The target is the CRISPR-associated endoribonuclease Cas2 from Methanosarcina siciliae.

Target sequence: MFLWLVYDITDNNLRNRVSEKCLDFGLSRFQKSVFFGELDPEKMNGLADEIEQLLDHEERTEEDSVLLSPVCMACLGKRLVIGKDFNPETYAEKECLFIAE

Starting minibinder sequence: GYRVMLPIMREGGKGELELRIKDKNDRYVIKDDGEHLIPEKEAKKIAKKLIEKVKNSELSEDIKNRVIERLNKVIQ

The predicted pose of the binder on its target:
Amino acid sequence: MFLWLVYDITDNNLRNRVSEKCLDFGLSRFQKSVFFGELDPEKMNGLADEIEQLLDHEERTEEDSVLLSPVCMACLGKRLVIGKDFNPETYAEKECLFIAE
Amino acid sequence: GYRVMLPIMREGGKGELELRIKDKNDRYVIKDDGEHLIPEKEAKKIAKKLIEKVKNSELSEDIKNRVIERLNKVIQ
């Protein structure tokens, strides 16, 4: 399952912690506050749960948000890209293994 | 214990393996090739322990070899 993850978080430290979670789960940064990648549904839900736990924090403002939006390959094929190149197939070649806890 | 997250390229991919290891408090202890947030001696001990866990895991041999190769670089 491909997904976009987009966030707007006021506190710098909290924002960095969210971006670290995205990297931990194998998503790749596309823009300053935009990540893209492929996760199975279990890992997508796990990522959402961990981000929700991070945002249960006194530094969060009510204007802070995170969106995880699934996207299909057919829809990605219709994309228009202005500026920085975007190749979703590169992101599809990556996975994350959780091998010790 | 430690949480080991390993963003890797799928079989046939050509990207680099990313090593991300956190302690039980969600703090990085090893990140990428050279980012140690703990003393080098301690990082080497963790890497040696993780090599043994990986050898005994249910992972495919290709994945095991790639992970062990990366962990050995931490030890050296």
């Amino acid at each position: 399952m491909f997904l976009w993850l987009v966030y707007d978080i006021t506190d710098n430290n909290l924002r960095n912690r969210v971006s670290e979670k995205c990297l931990d789960f194998g998503l790749s940064r596309f823009q300053k506050s935009v990540f893209f990648g492929e996760l199975d549904p279990e890992k997508m839900n796990g990522l959402a749960d961990e981000i929700e736990q991070l945002l249960d924090h006194e530094e969060r403002t009510e204007e802070d948000s995170v969106l995880l939006s699934p996207v299909c390959m057919a829809c990605l094929g219709k994309r228009l890209v202005i500026g920085k190149d975007f190749n979703p197939e590169t992101y599809a070649e990556k996975e994350c293994l959780f091998i010790a806890e | 214990g430690y949480r080991v997250m390993l963003p890797i390229m799928r079989e046939g991919g050509k990207g680099e393996l990313e090593l991300r290891i956190k302690d039980k408090n969600d703090r990085y202890v090893i990140k990428d090739d050279g980012e140690h947030l703990i003393p080098e001696k301690e990082a080497k001990k963790i890497a040696k322990k993780l090599i043994e866990k990986v050898k005994n895991s249910e992972l495919s041999e290709d994945i095991k070899n790639r992970v062990i190769e990366r962990l050995n670089k931490v030890i050296q």

All structures and binding outcomes here are computed predictions, not laboratory measurements.

What's the binding verdict on the binder swaps Lys22Arg/Glu69Lys?

Prediction: Unfavorable, with weaker binding expected. In the starting binder, Lys22 forms a salt bridge with target Asp24, while Glu69 has no lasting contact. The variant cannot be placed reliably on the target, so contacts do not show which swap is responsible. The starting design remains the parent sequence, the best so far and the basis for the next comparison.

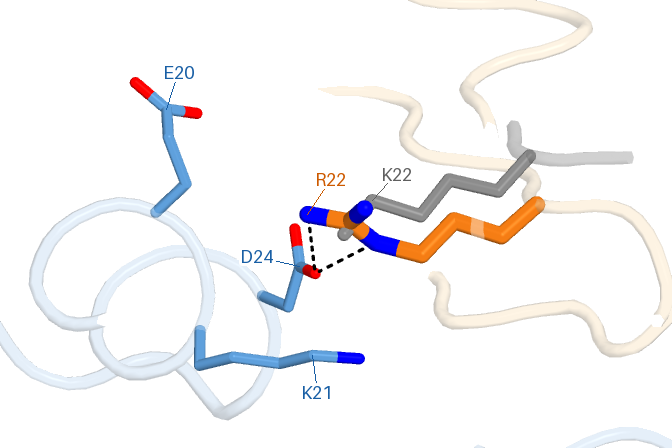
Lys22Arg near target Glu20, Lys21 and Asp24, with the old side chain gray, the new one orange and target residues blue. Each close-up shows one of several predicted models, with close polar atoms joined by dashes; only those that persist from model to model count as bonds in the text.

May I ask whether Pro7Lys/Ile8Leu is bad news for binding?

Prediction: No, it's good news for modelled binding. In the binder's first strand, Pro7 rests against target Gly26 and Cys96, whereas Lys7 hydrogen-bonds to target Ser28 and the backbone of Leu27. Leu8 loses the contacts Ile8 makes with target Glu95 and Leu97. The new hydrogen bonds may help, but the whole pose also shifts, so neither swap earns sole credit. This variant becomes the parent sequence.

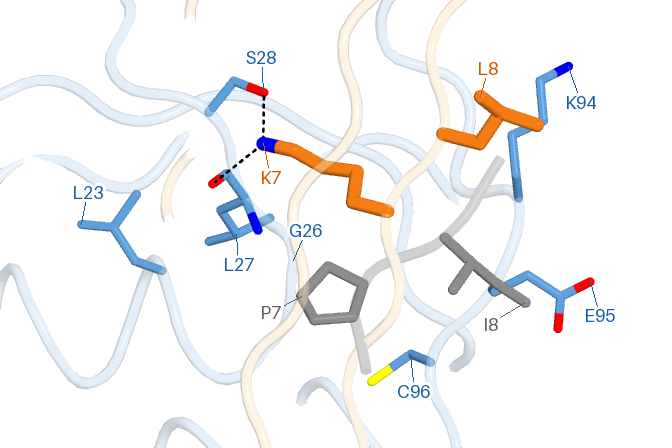
Pro7Lys/Ile8Leu beside target Gly26, Leu27, Ser28, Glu95 and Cys96.

Does binding rise after Lys7Arg/Tyr28Arg?

Prediction: No, it is computed to fall. Binder Arg7 still hydrogen-bonds to target Ser28 and the nearby backbone. In a binder loop, however, Tyr28 lies against target Asp24 and hydrogen-bonds to it, while Arg28 finds no steady partner. Losing the tyrosine is a plausible cause, and neither swap is kept.

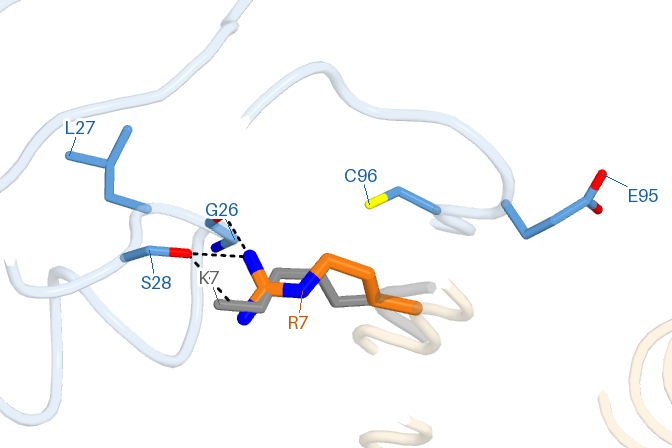
Lys7Arg beside target Gly26, Leu27, Ser28 and Cys96.

How would you describe the impact of Arg20Ala/Arg70Ile on binding?

Prediction: Strongly negative, most likely. Arg20, in the binder's second strand, forms salt bridges with target Glu20 and Asp24, and Arg70, in its second helix, leans on target Leu97. Alanine cannot pair with those acids, which may explain the loss, though the variant has no dependable pose to inspect. The parent sequence stays.

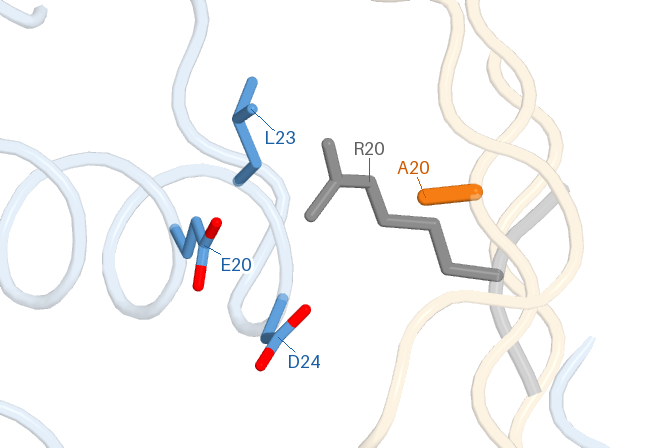
Arg20Ala with target Glu20, Leu23 and Asp24.

Does Leu6Phe/Glu18Tyr reduce how well the binder holds onto the target?

Prediction: Yes, the predicted hold is reduced. Binder Leu6 only grazes target Glu95 and Cys96, while Phe6 makes a backbone hydrogen bond with target Leu97. At binder position 18, glutamate and tyrosine both just brush target Leu23. These contacts do not explain the decline, and the swaps are dropped.

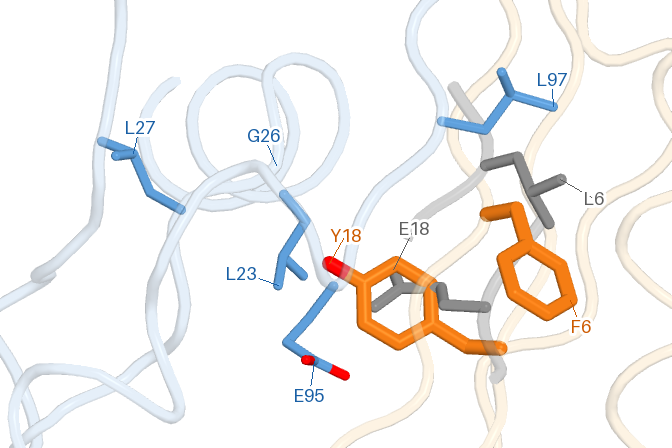
Leu6Phe/Glu18Tyr among target Leu23, Gly26, Leu27, Glu95 and Leu97.

What's the binding verdict on Tyr28Gln/Arg70Met?

Prediction: Unfavorable, with weaker computed binding. Binder Met70 touches target Leu97 as the arginine does, but Gln28 gives up the tyrosine's hydrogen bond and packing with target Asp24. Binder Lys31 also loses its salt bridge to target Glu20. Suspicion again falls on removing Tyr28, although that swap is not isolated. The parent sequence is unchanged.

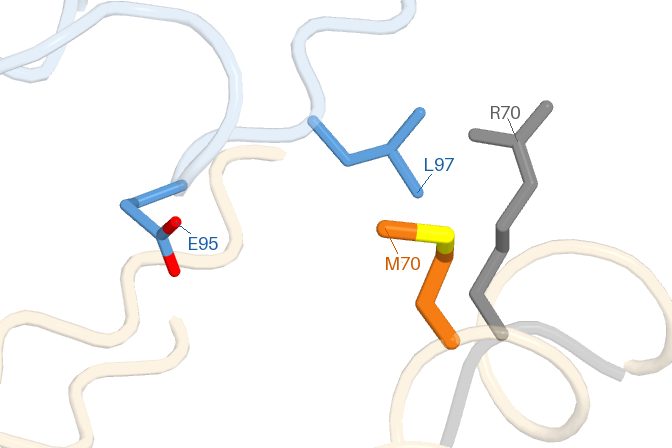
Arg70Met next to target Glu95 and Leu97.

Is Leu6Asp/Tyr28Arg bad news for binding?

Prediction: Yes, it's very bad news for predicted binding. No trustworthy pose emerges. The variant removes the binder tyrosine that engages target Asp24 and puts an acid at position 6, close to target Glu95. Lost packing and charge repulsion could both contribute, and neither swap is carried forward.

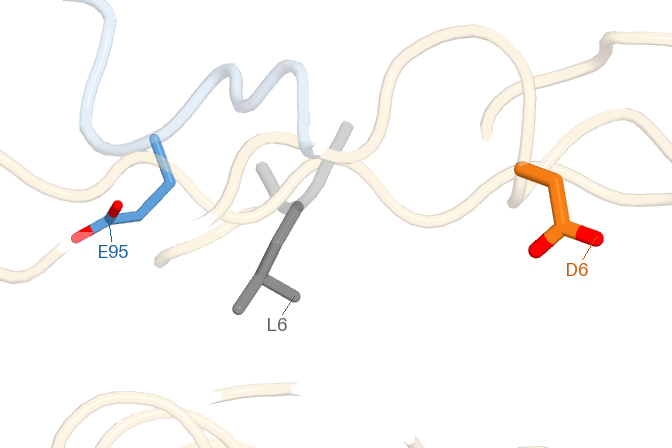
Leu6Asp near target Glu95, with the variant overlaid on the parent's pose.

Does binding rise after Arg20Ser/Lys22Arg?

Prediction: No, it is expected to fall sharply. In the parent sequence, Arg20 and Lys22 both pair with target Asp24, and Arg20 also reaches target Glu20. The variant's placement is uncertain, but serine, like alanine, lacks the length and charge to bridge these acids. The parent sequence stands.

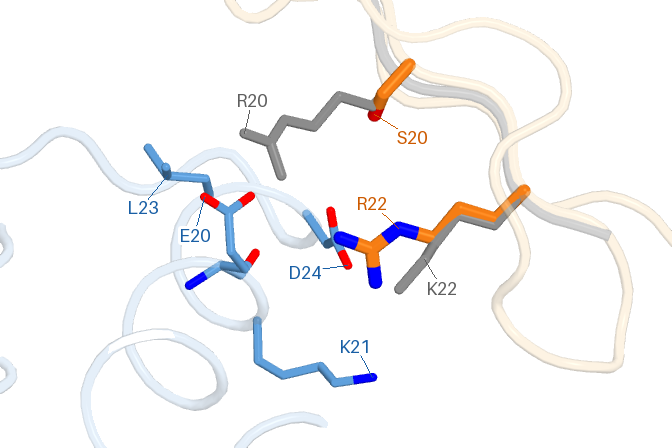
Arg20Ser/Lys22Arg overlaid on the parent's pose, with target Glu20, Lys21, Leu23 and Asp24.

How would you describe the impact of Glu18Gly/Asp26Arg on binding?

Prediction: Very negative, most likely. Binder Glu18 hardly meets the target, but Asp26, in a binder loop, forms a salt bridge with target Lys21. Arginine could turn that attraction into repulsion, and glycine could loosen the second strand. Without a reliable pose, both remain inferences. The swaps are set aside.

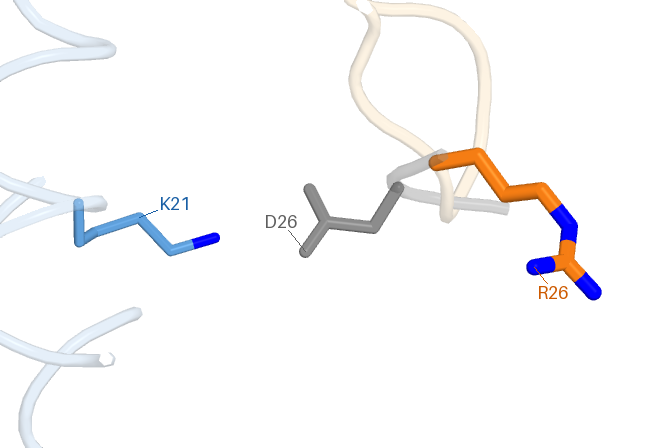
Asp26Arg near target Lys21, with the variant superimposed on the parent's pose.

If you don't mind my asking, does Glu11Gln/Leu37Lys reduce the binder's hold?

Prediction: Yes, the modelled hold is greatly reduced. Binder Glu11 only skims target Thr90, and binder Leu37, in a loop, has no consistent target contact. The variant settles into no convincing pose, and these sparse contacts do not account for so large a loss. The parent sequence is retained.

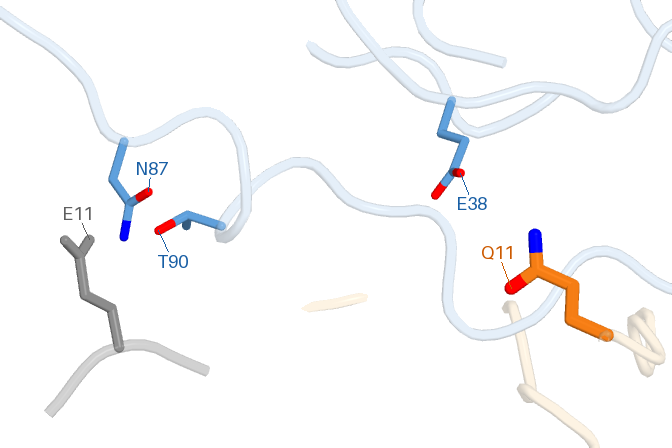
Glu11Gln overlaid on the parent's pose, with target Glu38, Asn87 and Thr90.

What's the binding verdict on Arg3Phe/Lys22Arg?

Prediction: Favorable, with stronger binding expected. Binder Arg3 pairs with target Glu50 but sits near the like charge of target Lys21. Phe3 removes that charge while still packing against target Phe25 and Phe98. Meanwhile, binder Arg22 keeps the salt bridge to target Asp24 and takes over the one to Glu50. Lys22Arg also appears in earlier losing variants, so any benefit may depend on its partner swap. Both swaps enter the parent sequence.

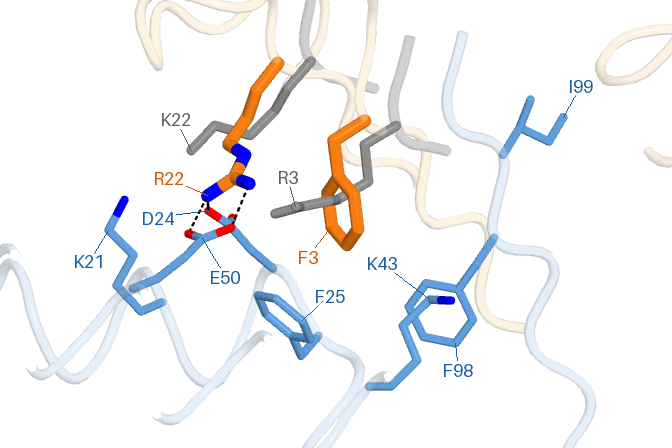
Arg3Phe/Lys22Arg among target Lys21, Asp24, Phe25, Glu50 and Phe98.

May I ask whether Leu8Tyr/Glu18Arg is bad news for binding?

Prediction: No, it's good news, as computed binding improves. Binder Glu18 has no stable contact, whereas Arg18 hydrogen-bonds to the backbone of target Leu23 and Leu27. Arginine's long side chain is well suited to donating hydrogen bonds to carbonyl oxygens. Binder Leu8, as now modelled, has a backbone bond to target Glu95, and Tyr8 preserves it. The contacts suggest a role for Arg18 without isolating it, and both swaps join the parent sequence.

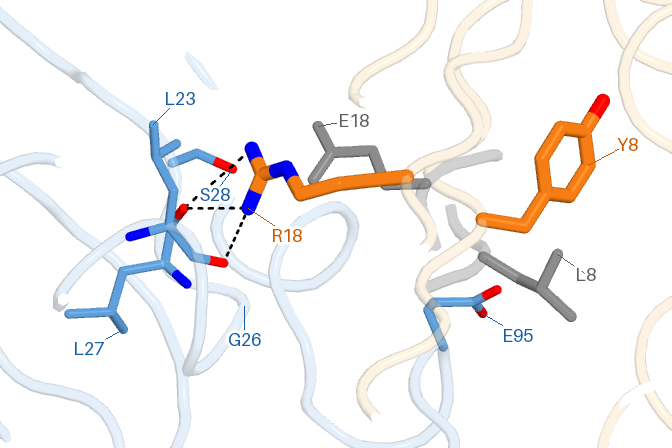
Leu8Tyr/Glu18Arg with target Leu23, Gly26, Leu27, Ser28 and Glu95.

Does binding rise after Arg18Trp/Arg66Val?

Prediction: No, it is predicted to fall steeply. Binder Trp18 lies against target Leu23, Gly26 and Leu27 but forfeits the arginine's hydrogen bonds. In the binder's second helix, Val66 retains contact with target Ile99 and adds Leu97. The extra nonpolar contact apparently cannot replace what the arginines supply, and the parent sequence keeps both.

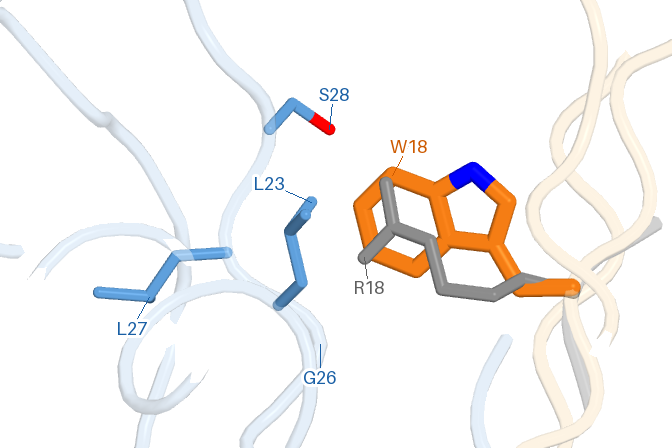
Arg18Trp beside target Leu23, Gly26, Leu27 and Ser28.

How would you describe the impact of Lys7Gln/Met9Ile on binding?

Prediction: Negligible, most likely. Binder Gln7 loses the lysine's hydrogen bond to target Ser28 but keeps the one to the Gly26 backbone, along with its packing. Binder Ile9 rests on target Thr90 and Tyr91 just as methionine does. A positive charge at position 7 therefore seems dispensable. With no clear gain, the parent sequence stays.

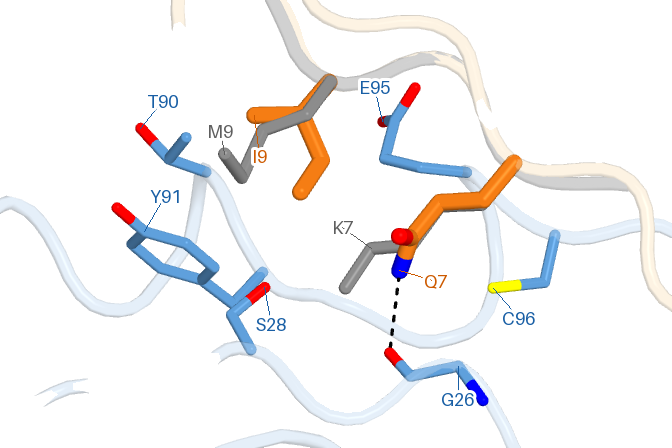
Lys7Gln/Met9Ile with target Gly26, Ser28, Thr90, Tyr91 and Cys96.

Does Val4Leu/Arg70Lys reduce how well the binder holds onto the target?

Prediction: Yes, the expected hold is much weaker. Binder Leu4 keeps valine's backbone bond and packing with target Ile99 and also reaches Leu97. Binder Lys70 loses the arginine's hydrogen bond to the backbone of target Lys94, and binder Met9 leaves target Tyr91. These losses may contribute, though they hardly explain the size of the drop. Neither swap is adopted.

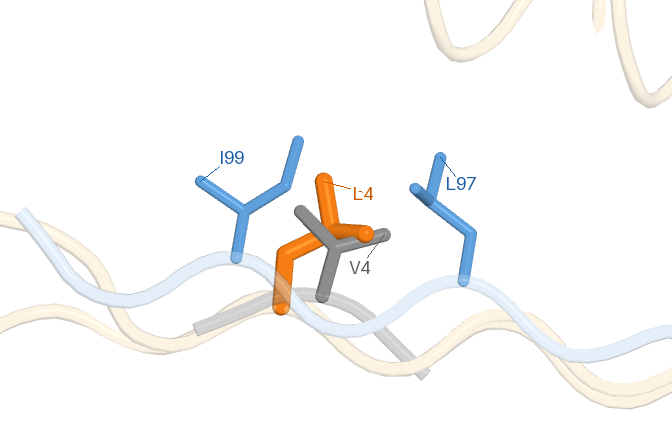
Val4Leu next to target Leu97 and Ile99.

What's the binding verdict on Leu6Ile/Tyr28Trp?

Prediction: Unfavorable, with far weaker modelled binding. Binder Ile6 preserves the backbone bond that Leu6 now makes with target Leu97 and adds packing there. Binder Trp28 loses the tyrosine's contacts with target Asp24 and merely grazes Glu20, while binder Arg22 parts from target Glu50. An aromatic ring alone seems insufficient at position 28. The parent sequence remains.

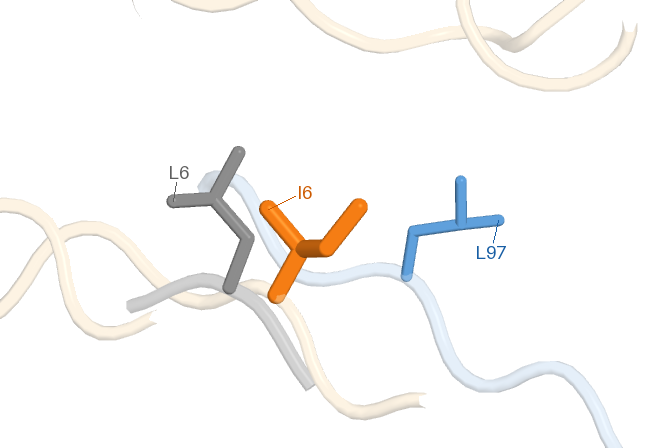
Leu6Ile beside target Leu97.

Is Tyr2Arg/Met5Val bad news for binding?

Prediction: Yes, it's very bad news for computed binding. Binder Tyr2 makes a backbone hydrogen bond with target Glu101, and binder Met5 nestles among target Asp24, Gly26 and Phe98. Valine may be too short for that space, but the variant yields no reliable pose and either swap could be at fault. Both are discarded.

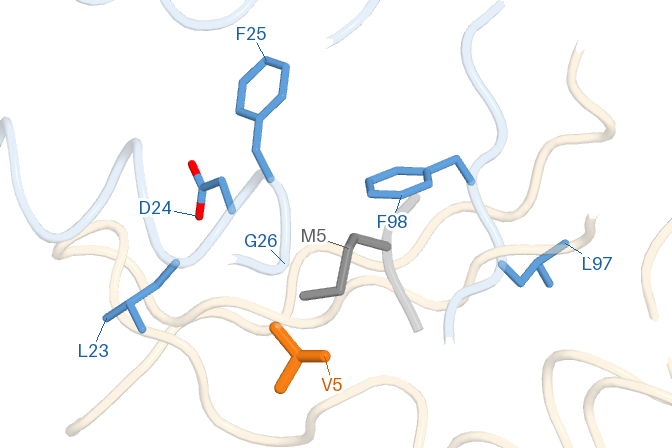
Met5Val overlaid on the parent's pose, with target Asp24, Phe25, Gly26 and Phe98.

The best design overall is the parent sequence established by Leu8Tyr/Glu18Arg. It differs from the start by Arg3Phe/Pro7Lys/Ile8Tyr/Glu18Arg/Lys22Arg and is predicted to bind far better, with a confidently modelled interface.

Final sequence: GYFVMLKYMREGGKGELRLRIRDKNDRYVIKDDGEHLIPEKEAKKIAKKLIEKVKNSELSEDIKNRVIERLNKVIQ

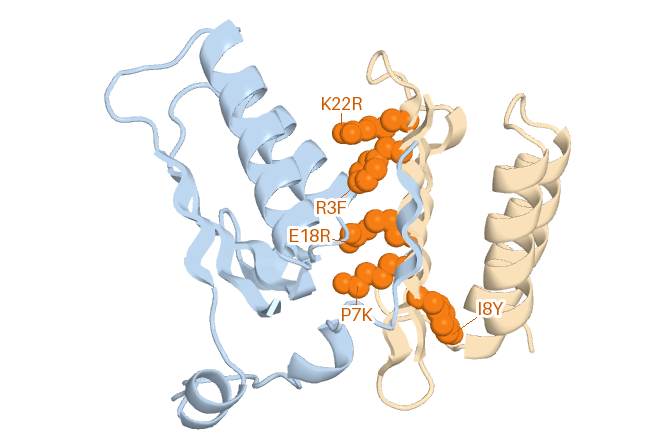
The final complex, with the target pale blue, the binder pale orange and side chains that differ from the start as orange spheres.

The predictions favor a binder whose first strand pairs with the target's C-terminal stretch, with backbone hydrogen bonds from binder positions 2, 4, 6 and 8 to target Glu101, Ile99, Leu97 and Glu95, respectively. Along that strand, they favor phenylalanine at 3 and methionine at 5 against target Phe98 and its neighbors, a hydrogen-bond donor such as lysine or glutamine at 7 for target Gly26, and a nonpolar side chain at 9 for target Thr90 and Tyr91.

In the binder's second strand, they favor arginines: at 18 for the target backbone, at 20 for target Glu20 and Asp24, and at 22 for target Asp24 and Glu50. Binder Asp26 complements target Lys21, binder Tyr28 engages target Asp24, and the binder's helical Arg66 and Arg70 cover target Ile99 and Leu97.

Because every variant carries paired swaps, preferences at single positions are inferences. The most consistent predicted warnings are against shortening binder Arg20 or replacing Tyr28 or Arg70. More tentatively, the predictions discourage reversing the charge at 26, placing an acid at 6, shortening Met5, or trading the hydrogen bonds of Arg18 for aromatic bulk.